# Shaping a nanobody against a DUF6915 protein

The nanobody covers parts of two helices and a neighboring strand on its target, a DUF6915 domain-containing protein from Pseudomonadota. This surface mixes nonpolar, polar and acidic side chains. All structures and binding outcomes here come from computation, not from measurement.

Target sequence: MAHCYYHALSSVRKWGGTVDDYLPLHQWFDQSKAILADPRHRALRHHAEGIFMLETLFGETLVNADGRVVPVRLVGEQHVREDLGSIPSFADWARLITPQSWMLRGNPLDGAEGVTIDMPLPGEAVSSRNEPPVGGAVSTMI

Starting nanobody: QVQLVESGGGLVQPGRSLRLSCAASGYTLENSYVAWYRQAPGKQRELVASIYNNGSTSYADSVKGRFTISRDNGKNTVYLQMNSLKPEDTAVYYCNVPSRGYWGQGTQVTVSS

The predicted pose of the binder on its target:
């Protein structure tokens, strides 16, 4: 059963209408699964910038079968929160990628000098020992 | 008053083509998200094809490579070109503008020997 269908049912519980009102928006978020068939596909669209792109592609509002005007941004926020528990930025995702030399091609740097990438590695930003990682928050609400 | 009018349906043999049209009056389709849905008897309505505000497109897996959605802003019309039709494509086809909640009345496509 498609994950998108469960998200669309959740949208119906929040704002009414039918699954058809919301399913295309939820499917759009998960289309990257065809590129990478594991949860990392979410790096493409499951973030604040992906929600703005959703609005750009679908418009700022939809009208559901009950005649209610629903902001497309809220549907996008619902999807990302349901999948991740929060709404990261694209930068939050990108910082998890170890920089590679090919990423620097065409960069107008000083030539012979190397480039220092000053980014925190995953799991190194805070050295609070014995603190549990983030994950206890129950922010599945819209 | 806004109307979406689908046309171009009919009875065709398997392997043939049809082009459906969704013409809008009272509303400008340029820069609008427009979707084609279909519903076969006894089945749930399914999304077939989308054209997004920026003109990019997406398709259901069952129709990829056979169907093409396009928009002619000069005619205020969205098209669904359906090639290599199969009996399972038999359905009523609807166009929809979700930002306004507009639906057409539907056009019947029947693919049969």
């Amino acid at each position: 059963m498609a994950h998108c269908y469960y998200h669309a049912l959740s949208s119906v519980r929040k704002w009414g209408g039918t699954v058809d009102d919301y399913l295309p928006l939820h499917q759009w978020f998960d289309q990257s699964k065809a590129i990478l068939a594991d949860p990392r596909h979410r790096a493409l669209r499951h973030h604040a910038e992906g929600i703005f792109m959703l609005e750009t592609l679908f418009g700022e509002t939809l009208v559901n079968a009950d005649g209610r005007v629903v902001p497309v941004r809220l549907v996008g926020e619902q999807h990302v929160r349901e999948d991740l528990g929060s709404i990261p930025s694209f930068a939050d995702w990108a910082r998890l990628i170890t920089p590679q030399s090919w990423m620097l091609r065409g960069n107008p740097l000083d030539g012979a000098e190397g480039v220092t990438i000053d980014m925190p590695l995953p799991g190194e930003a805070v050295s609070s020992r014995n603190e549990p990682p983030v994950g206890g928050a129950v922010s599945t609400m819209i | 008053q806004v109307q979406l009018v689908e046309s171009g349906g009919g009875l065709v043999q398997p392997g043939r083509s049809l082009r459906l049209s969704c013409a809008a009056s009272g509303y400008t389709l340029e820069n609008s998200y427009v979707a084609w849905y279909r519903q076969a008897p006894g089945k749930q309505r399914e999304l077939v094809a989308s054209i997004y505000n920026n003109g990019s497109t997406s398709y259901a897996d069952s129709v990829k490579g056979r169907f093409t959605i396009s928009r002619d802003n000069g005619k205020n019309t969205v098209y669904l070109q359906m090639n290599s039709l199969k009996p399972e494509d038999t359905a009523v086809y609807y166009c929809n503008v979700p930002s306004r909640g507009y639906w057409g009345q539907g056009t019947q496509v029947t693919v049969s020997s």

Numbering is sequential along each chain, without an antibody scheme. Each step mutates the baseline, the best nanobody so far, and is compared with it. CDR1, CDR2 and CDR3 are the nanobody's binding loops.

## Step 1

Q: Tyr33 in CDR1 rests on target Phe58, Ser56 in CDR2 grazes target Leu57, and Ser99 in CDR3 skims target Phe58 and the strand from Thr61 to Val63. What follows from Tyr33 to Phe, Ser56 to Gly and Ser99 to Ala?

A: Computed binding goes down. Phe33 reaches target Pro24 as well as Phe58, and binder Tyr52 gains a hydrogen bond to target Gln31. Only faint contacts disappear, leaving the loss unexplained.

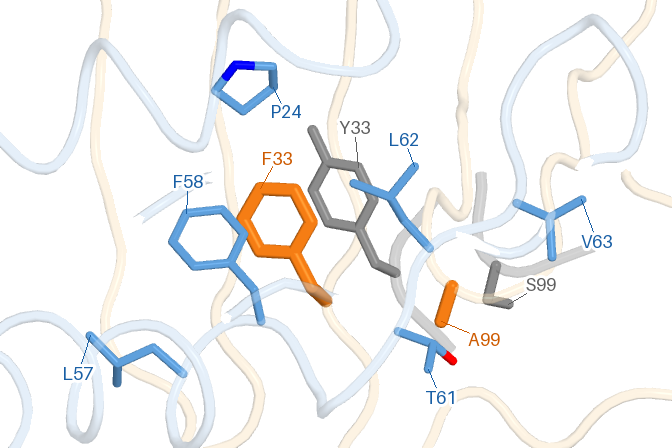
Tyr33 to Phe and Ser99 to Ala, with old side chains gray, new ones orange, and target residues including Pro24 and Phe58 blue. Dashes in these pictures mark polar contacts in a single prediction; some don't hold up in repeat predictions, and the text doesn't count them.

## Step 2

Q: What does Tyr33 to Met do alone, replacing the ring against target Phe58?

A: The calculation strongly disfavors it. No reliable binding arrangement emerges, perhaps because a flexible chain cannot reproduce ring-on-ring packing.

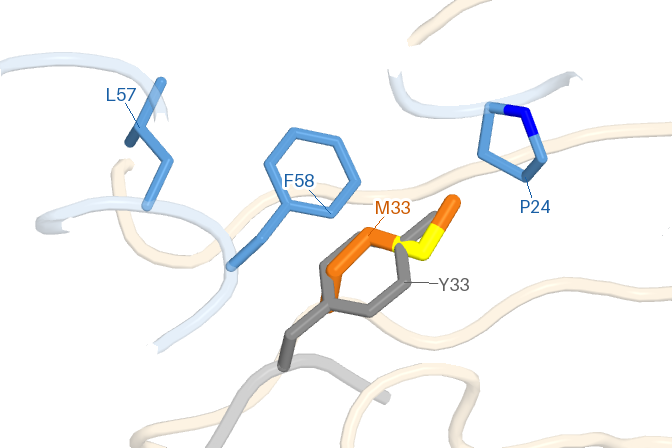
Tyr33 to Met beside target Pro24, Leu57 and Phe58.

## Step 3

Q: In CDR2, Tyr52 lies against target Trp28, Leu57 and Phe58, while Ser56 and Ser58 brush target Leu57 and Gln31, respectively. How do Tyr52 to Asn, Ser56 to Arg and Ser58 to Asp fare?

A: They bring a large predicted loss, and the nanobody's placement becomes uncertain. Removing a ring from a nonpolar patch is a plausible cause, though the three mutations are not separated.

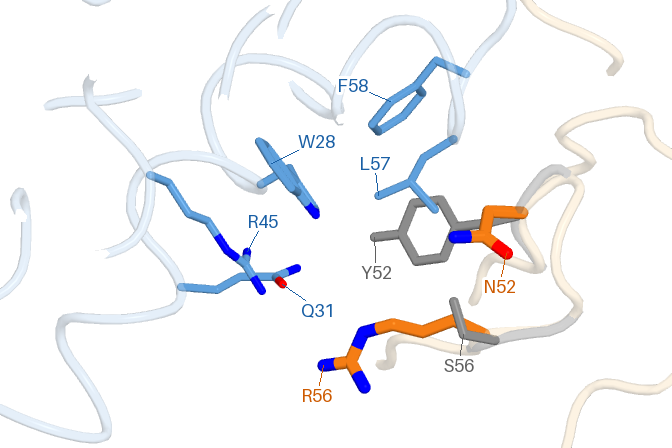
Tyr52 to Asn and Ser56 to Arg, overlaid on the baseline pose near target Trp28 and Leu57.

## Step 4

Q: Ser56 lightly meets target Leu57, Ser99 the target strand, and Gly101 in CDR3 target Val63. What about Ser56 to Trp, Ser99 to His and Gly101 to Ile?

A: Computed binding goes down sharply, with no dependable model of the complex. Three larger side chains may crowd the interface.

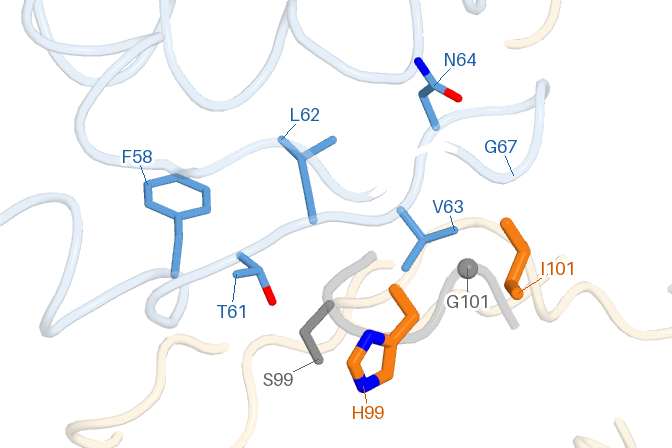
Ser99 to His and Gly101 to Ile, overlaid on the baseline pose near target Thr61 and Val63.

## Step 5

Q: Tyr33 to Gly removes the side chain that meets target Phe58. What happens?

A: This is predicted to be very harmful. The nanobody finds no convincing position, which suggests, as methionine does, that the ring helps seat it.

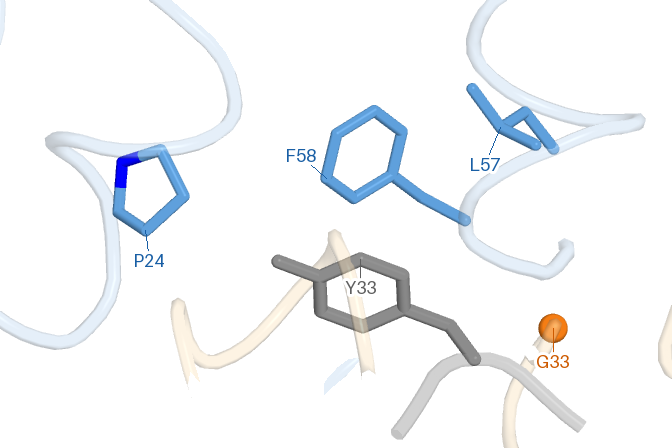
Tyr33 to Gly beside target Pro24 and Phe58.

## Step 6

Q: Tyr52 covers target Trp28, Leu57 and Phe58, and Gly101 grazes target Val63. What comes of Tyr52 to Gly with Gly101 to Ser?

A: The pair is predicted to diminish binding greatly, and the docking is unresolved. The missing tyrosine seems the likelier cause, given its broader contact.

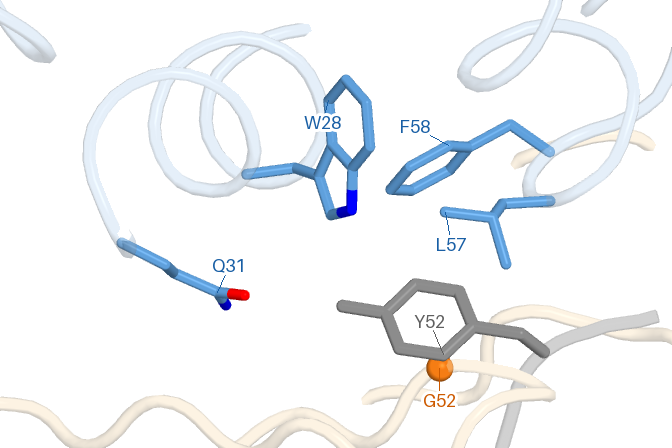
Tyr52 to Gly near target Trp28, Leu57 and Phe58.

## Step 7

Q: Ser99 only just reaches target Phe58, Thr61, Leu62 and Val63. How does Ser99 to Asn compare?

A: It is predicted to be harmless but no real advance, so the baseline keeps serine. Asn99 hydrogen-bonds to the backbone of target Phe58 and Thr61. Those bonds may merely repay the cost of displacing water.

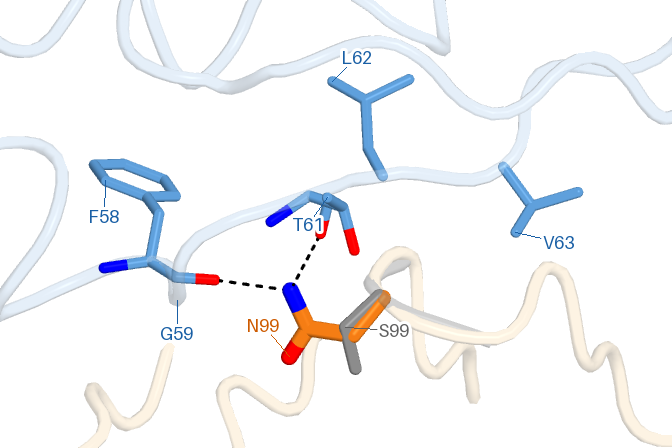
Ser99 to Asn near target Phe58 and Thr61.

## Step 8

Q: With Tyr52 on target Trp28, Leu57 and Phe58, and Ser99 skimming the target strand, what do Tyr52 to Asn and Ser99 to Ile do?

A: They are heavily disfavored by the calculation, which gives no trustworthy placement. Lost aromatic packing, a branched nonpolar group beside polar backbone, or both could be responsible.

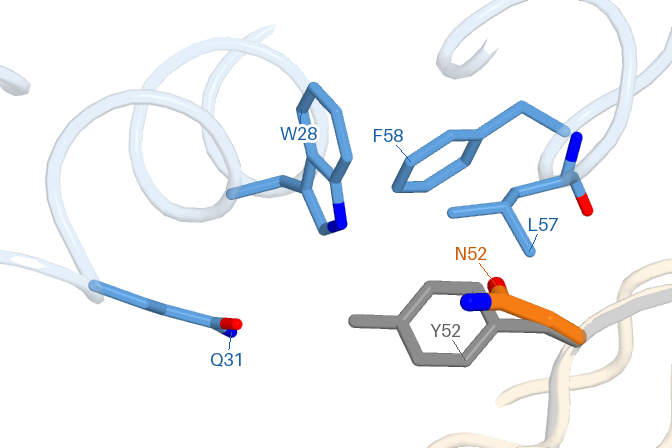
Tyr52 to Asn, overlaid on the baseline pose near target Trp28 and Phe58.

## Step 9

Q: Asn53 in CDR2 hydrogen-bonds to the backbone of target Thr56 and leans on target Leu57, with which it shares a backbone hydrogen bond. What is the effect of Asn53 to Leu?

A: Computed binding goes up, and Leu53 enters the baseline. It gives up the Thr56 bond, keeps both Leu57 interactions and adds packing against target Phe58. Binder Arg45, in the framework, also meets target Asp20. Covering the nonpolar patch is probably worth more than the lost bond.

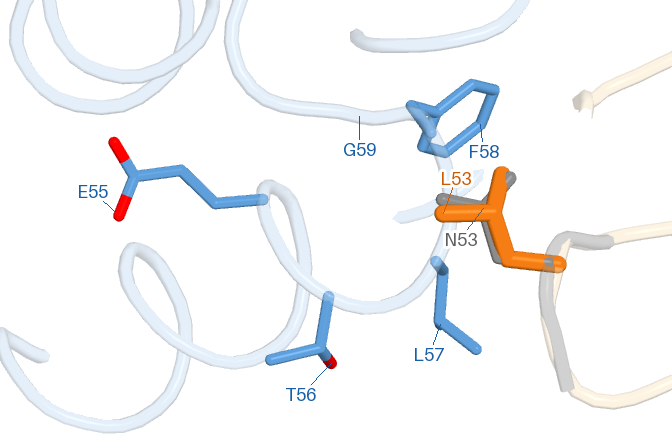
Asn53 to Leu beside target Thr56, Leu57 and Phe58.

## Step 10

Q: In this baseline, Asn54 in CDR2 brushes target Leu57, and Ser58 hydrogen-bonds to target Gln31. What about Asn54 to Val with Ser58 to Glu?

A: The predicted loss is large, and no clear docking remains. Valine may strain the loop, or glutamate may be too long for its site.

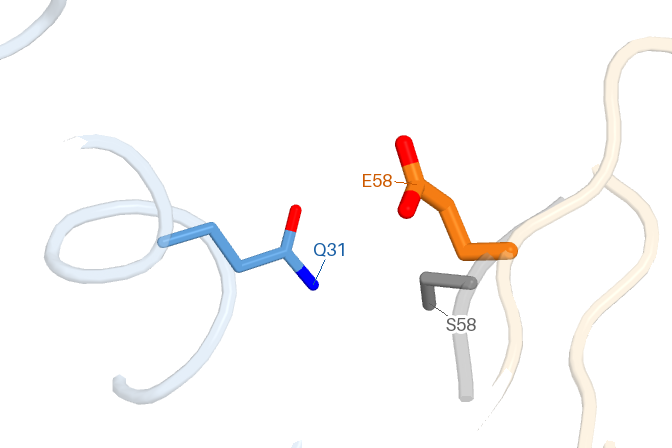
Ser58 to Glu beside target Gln31.

## Step 11

Q: Ser99 skims target Thr61, Leu62 and Val63, and its neighbor Arg100 grazes target Val63. How do Ser99 to Asn and Arg100 to Leu fare together?

A: They are predicted to boost binding, and both carry forward. Asn99 again bonds to the backbone of target Phe58 and Thr61, while Leu100 stays marginal. Binder Leu53 gains target Gly59, and binder Tyr37 and Arg45 stop packing against target Asp20. Since Asn99 alone makes little difference in step 7, the gain may depend on Leu100 or on the Leu53 background.

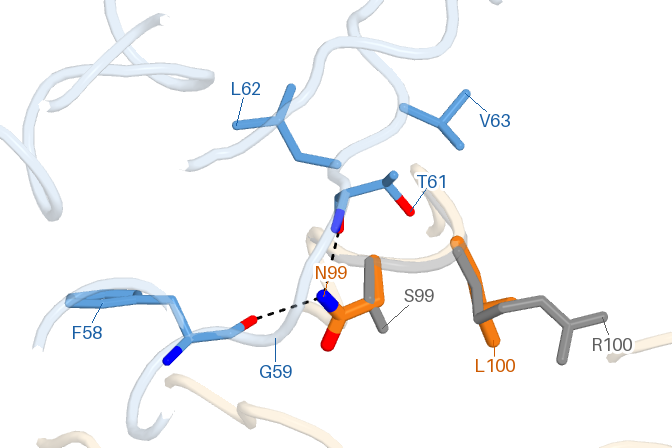
Ser99 to Asn and Arg100 to Leu near target Phe58, Thr61 and Val63.

## Step 12

Q: Asn99 bonds to the backbone of target Phe58 and Thr61. What does Asn99 to Tyr do?

A: Computed binding drops steeply. Tyr99 loses both bonds and only brushes the strand, suggesting that a compact polar group fits here better than a ring.

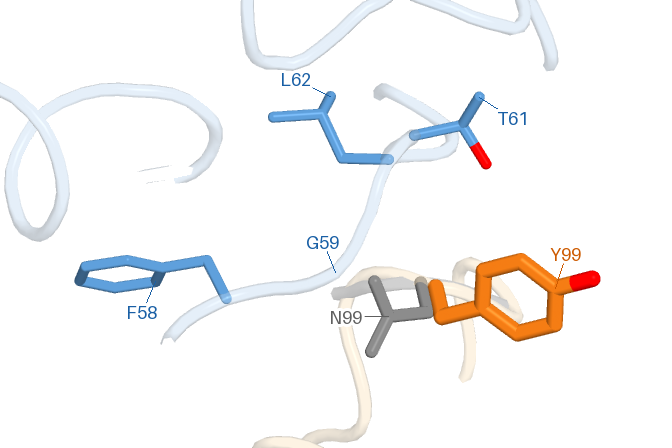
Asn99 to Tyr near target Phe58 and Thr61.

## Step 13

Q: Tyr59 in CDR2 has no lasting target contact, while Leu100 and Gly101 graze target Val63. What follows from Tyr59 to Trp, Leu100 to Phe and Gly101 to Val?

A: The set is predicted to be very harmful, leaving the complex poorly defined. Added bulk or lost glycine flexibility might distort CDR3.

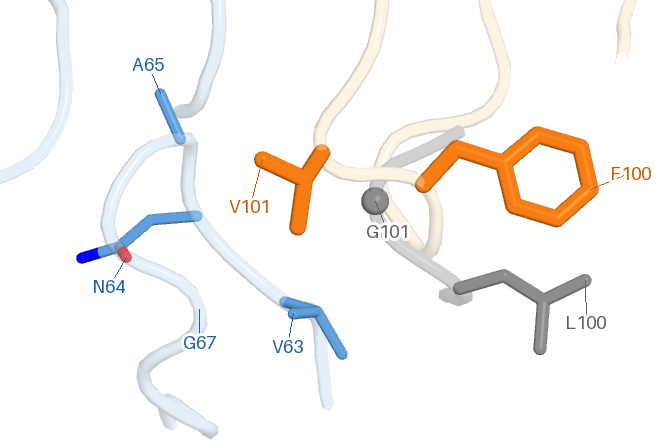
Leu100 to Phe and Gly101 to Val near target Val63 and Asn64.

## Step 14

Q: Tyr33 rests on target Phe58, Ser56 brushes target Leu57, and Thr57 in CDR2 has no stable target partner. What about Tyr33 to Ile, Ser56 to Thr and Thr57 to Val?

A: The calculation strongly disfavors them and cannot place the nanobody reliably. This fits a need for a ring at position 33, although the other mutations may contribute.

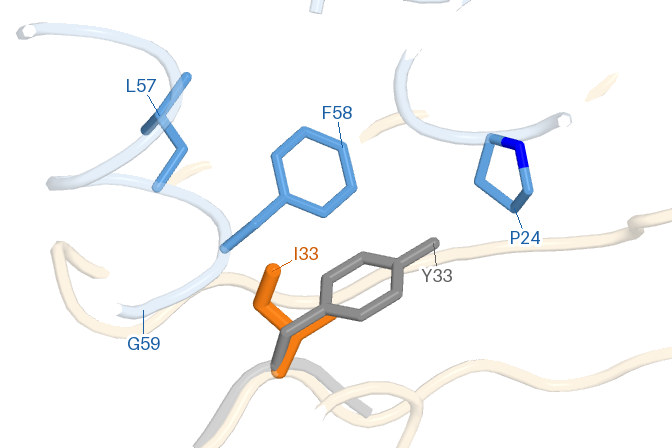
Tyr33 to Ile, overlaid on the baseline pose near target Pro24 and Phe58.

## Step 15

Q: Tyr52 now lies on target Leu57 and Phe58, and Thr57 makes no persistent target contact. What comes of Tyr52 to Ser with Thr57 to Val?

A: A large predicted loss follows. Ser52 keeps only target Leu57, Val57 gains no partner, and binder Leu53 loses target Gly59. Serine is probably too small to cover the patch.

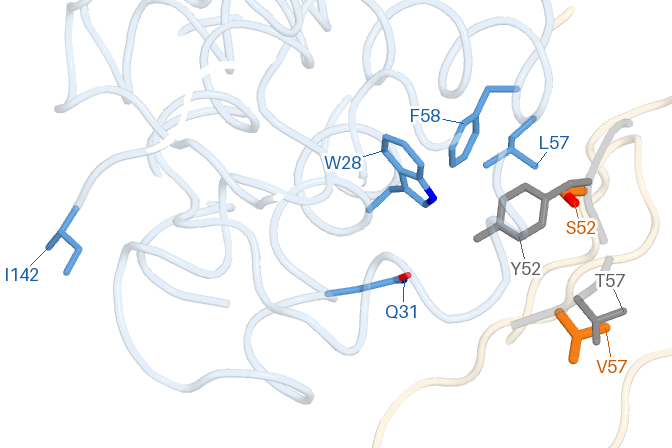
Tyr52 to Ser and Thr57 to Val, with target Trp28, Leu57 and Phe58.

## Step 16

Q: Ser58 now grazes target Gln31. Pro98 in CDR3 shares a backbone hydrogen bond with target Val63, which Leu100 brushes. How do Ser58 to Asp, Pro98 to Leu and Leu100 to Arg fare?

A: They are predicted to be helpful, and all join the baseline, restoring Arg100. Asp58 hydrogen-bonds to target Gln31. Leu98 keeps the backbone bond and nestles against target Asp21 and Leu62, while binder Tyr33 gains target Pro24. Arg100 remains peripheral. Both the new bond and the added packing may contribute.

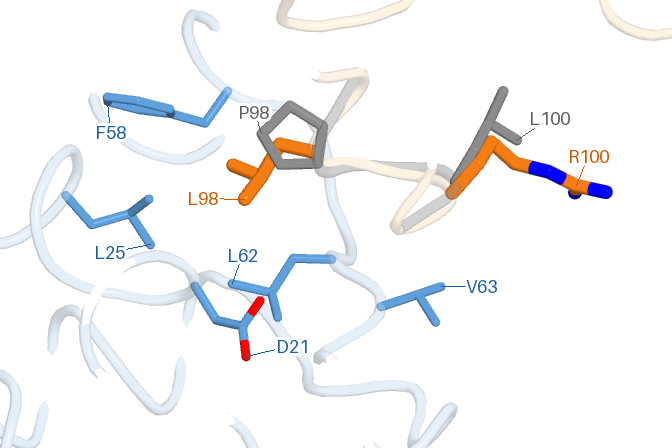
Pro98 to Leu and Leu100 to Arg near target Asp21, Leu62 and Val63.

## Step 17

Q: Leu98 contacts target Asp21, Leu62 and Val63, and Gly101 skims target Val63. What do Leu98 to Arg and Gly101 to Asn do?

A: Computed binding goes far down. Arg98 forms a salt bridge with target Asp21 and bonds to the backbone of target Asp20, but loses its strand contacts. Asn101 makes only glancing contacts. Binder Leu47 loses target Pro24, and binder Asn99 its bond to target Thr61. Charge pairing apparently cannot make up for these losses.

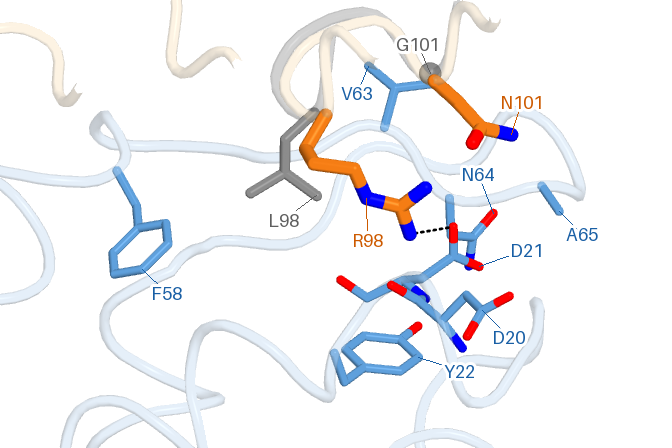
Leu98 to Arg and Gly101 to Asn near target Asp20, Asp21 and Val63.

## Step 18

Q: Tyr52 covers target Trp28, Leu57 and Phe58, while Leu98 sits against target Asp21 and Leu62. What about Tyr52 to Phe with Leu98 to Tyr?

A: They are predicted to diminish binding greatly. Phe52 loses target Trp28, and binder Tyr33 loses target Pro24. Tyr98 keeps the bond to target Val63 but trades target Leu62 for Pro24, Leu25 and a bond to the Asp20 backbone. Its bulk may shift the interface, though the missing hydroxyl at position 52 could also matter.

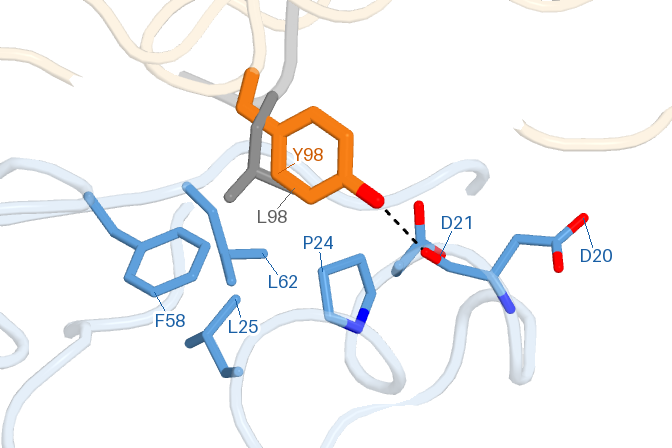
Leu98 to Tyr near target Asp21, Pro24, Leu25 and Leu62.

## What this target wants

The best design comes from step 16 and differs from the start by Leu53, Asp58, Leu98 and Asn99. Its computed binding is far better than the starting nanobody's, and its interface is confidently modelled.

Final nanobody: QVQLVESGGGLVQPGRSLRLSCAASGYTLENSYVAWYRQAPGKQRELVASIYLNGSTDYADSVKGRFTISRDNGKNTVYLQMNSLKPEDTAVYYCNVLNRGYWGQGTQVTVSS

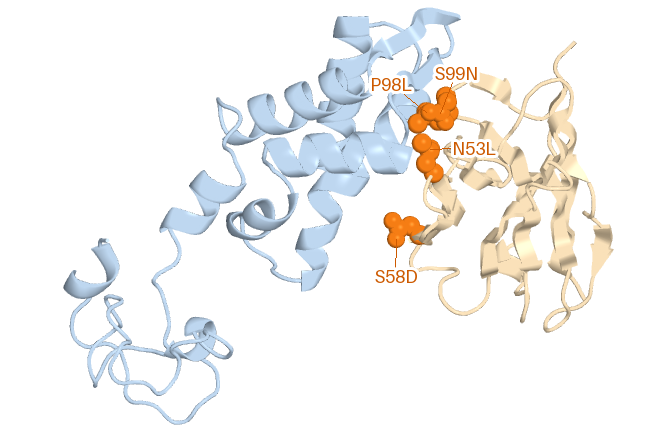
The final complex, with the target pale blue, the binder pale orange, and side chains that differ from the start as orange spheres.

The predictions favor covering the nonpolar patch around target Leu57 and Phe58 with an aromatic ring at binder position 33, tyrosine at 52 and leucine at 53. Position 52 is never mutated alone, but every variant that changes it shows a large predicted loss.

Along the target strand, they favor binder Leu98, which packs against target Leu62 while keeping the backbone bond to Val63, and a compact polar residue at 99. Binder Asp58 supplies a hydrogen bond to target Gln31. These three bring predicted gains only within combinations. In the framework, binder Leu47 covers target Pro24, and binder Arg45 forms a salt bridge with target Asp20.

The predictions argue against removing the rings at binder positions 33 and 52 or placing tyrosine at 99. Less directly, they also discourage arginine or tyrosine at 98 and any replacement of Gly101.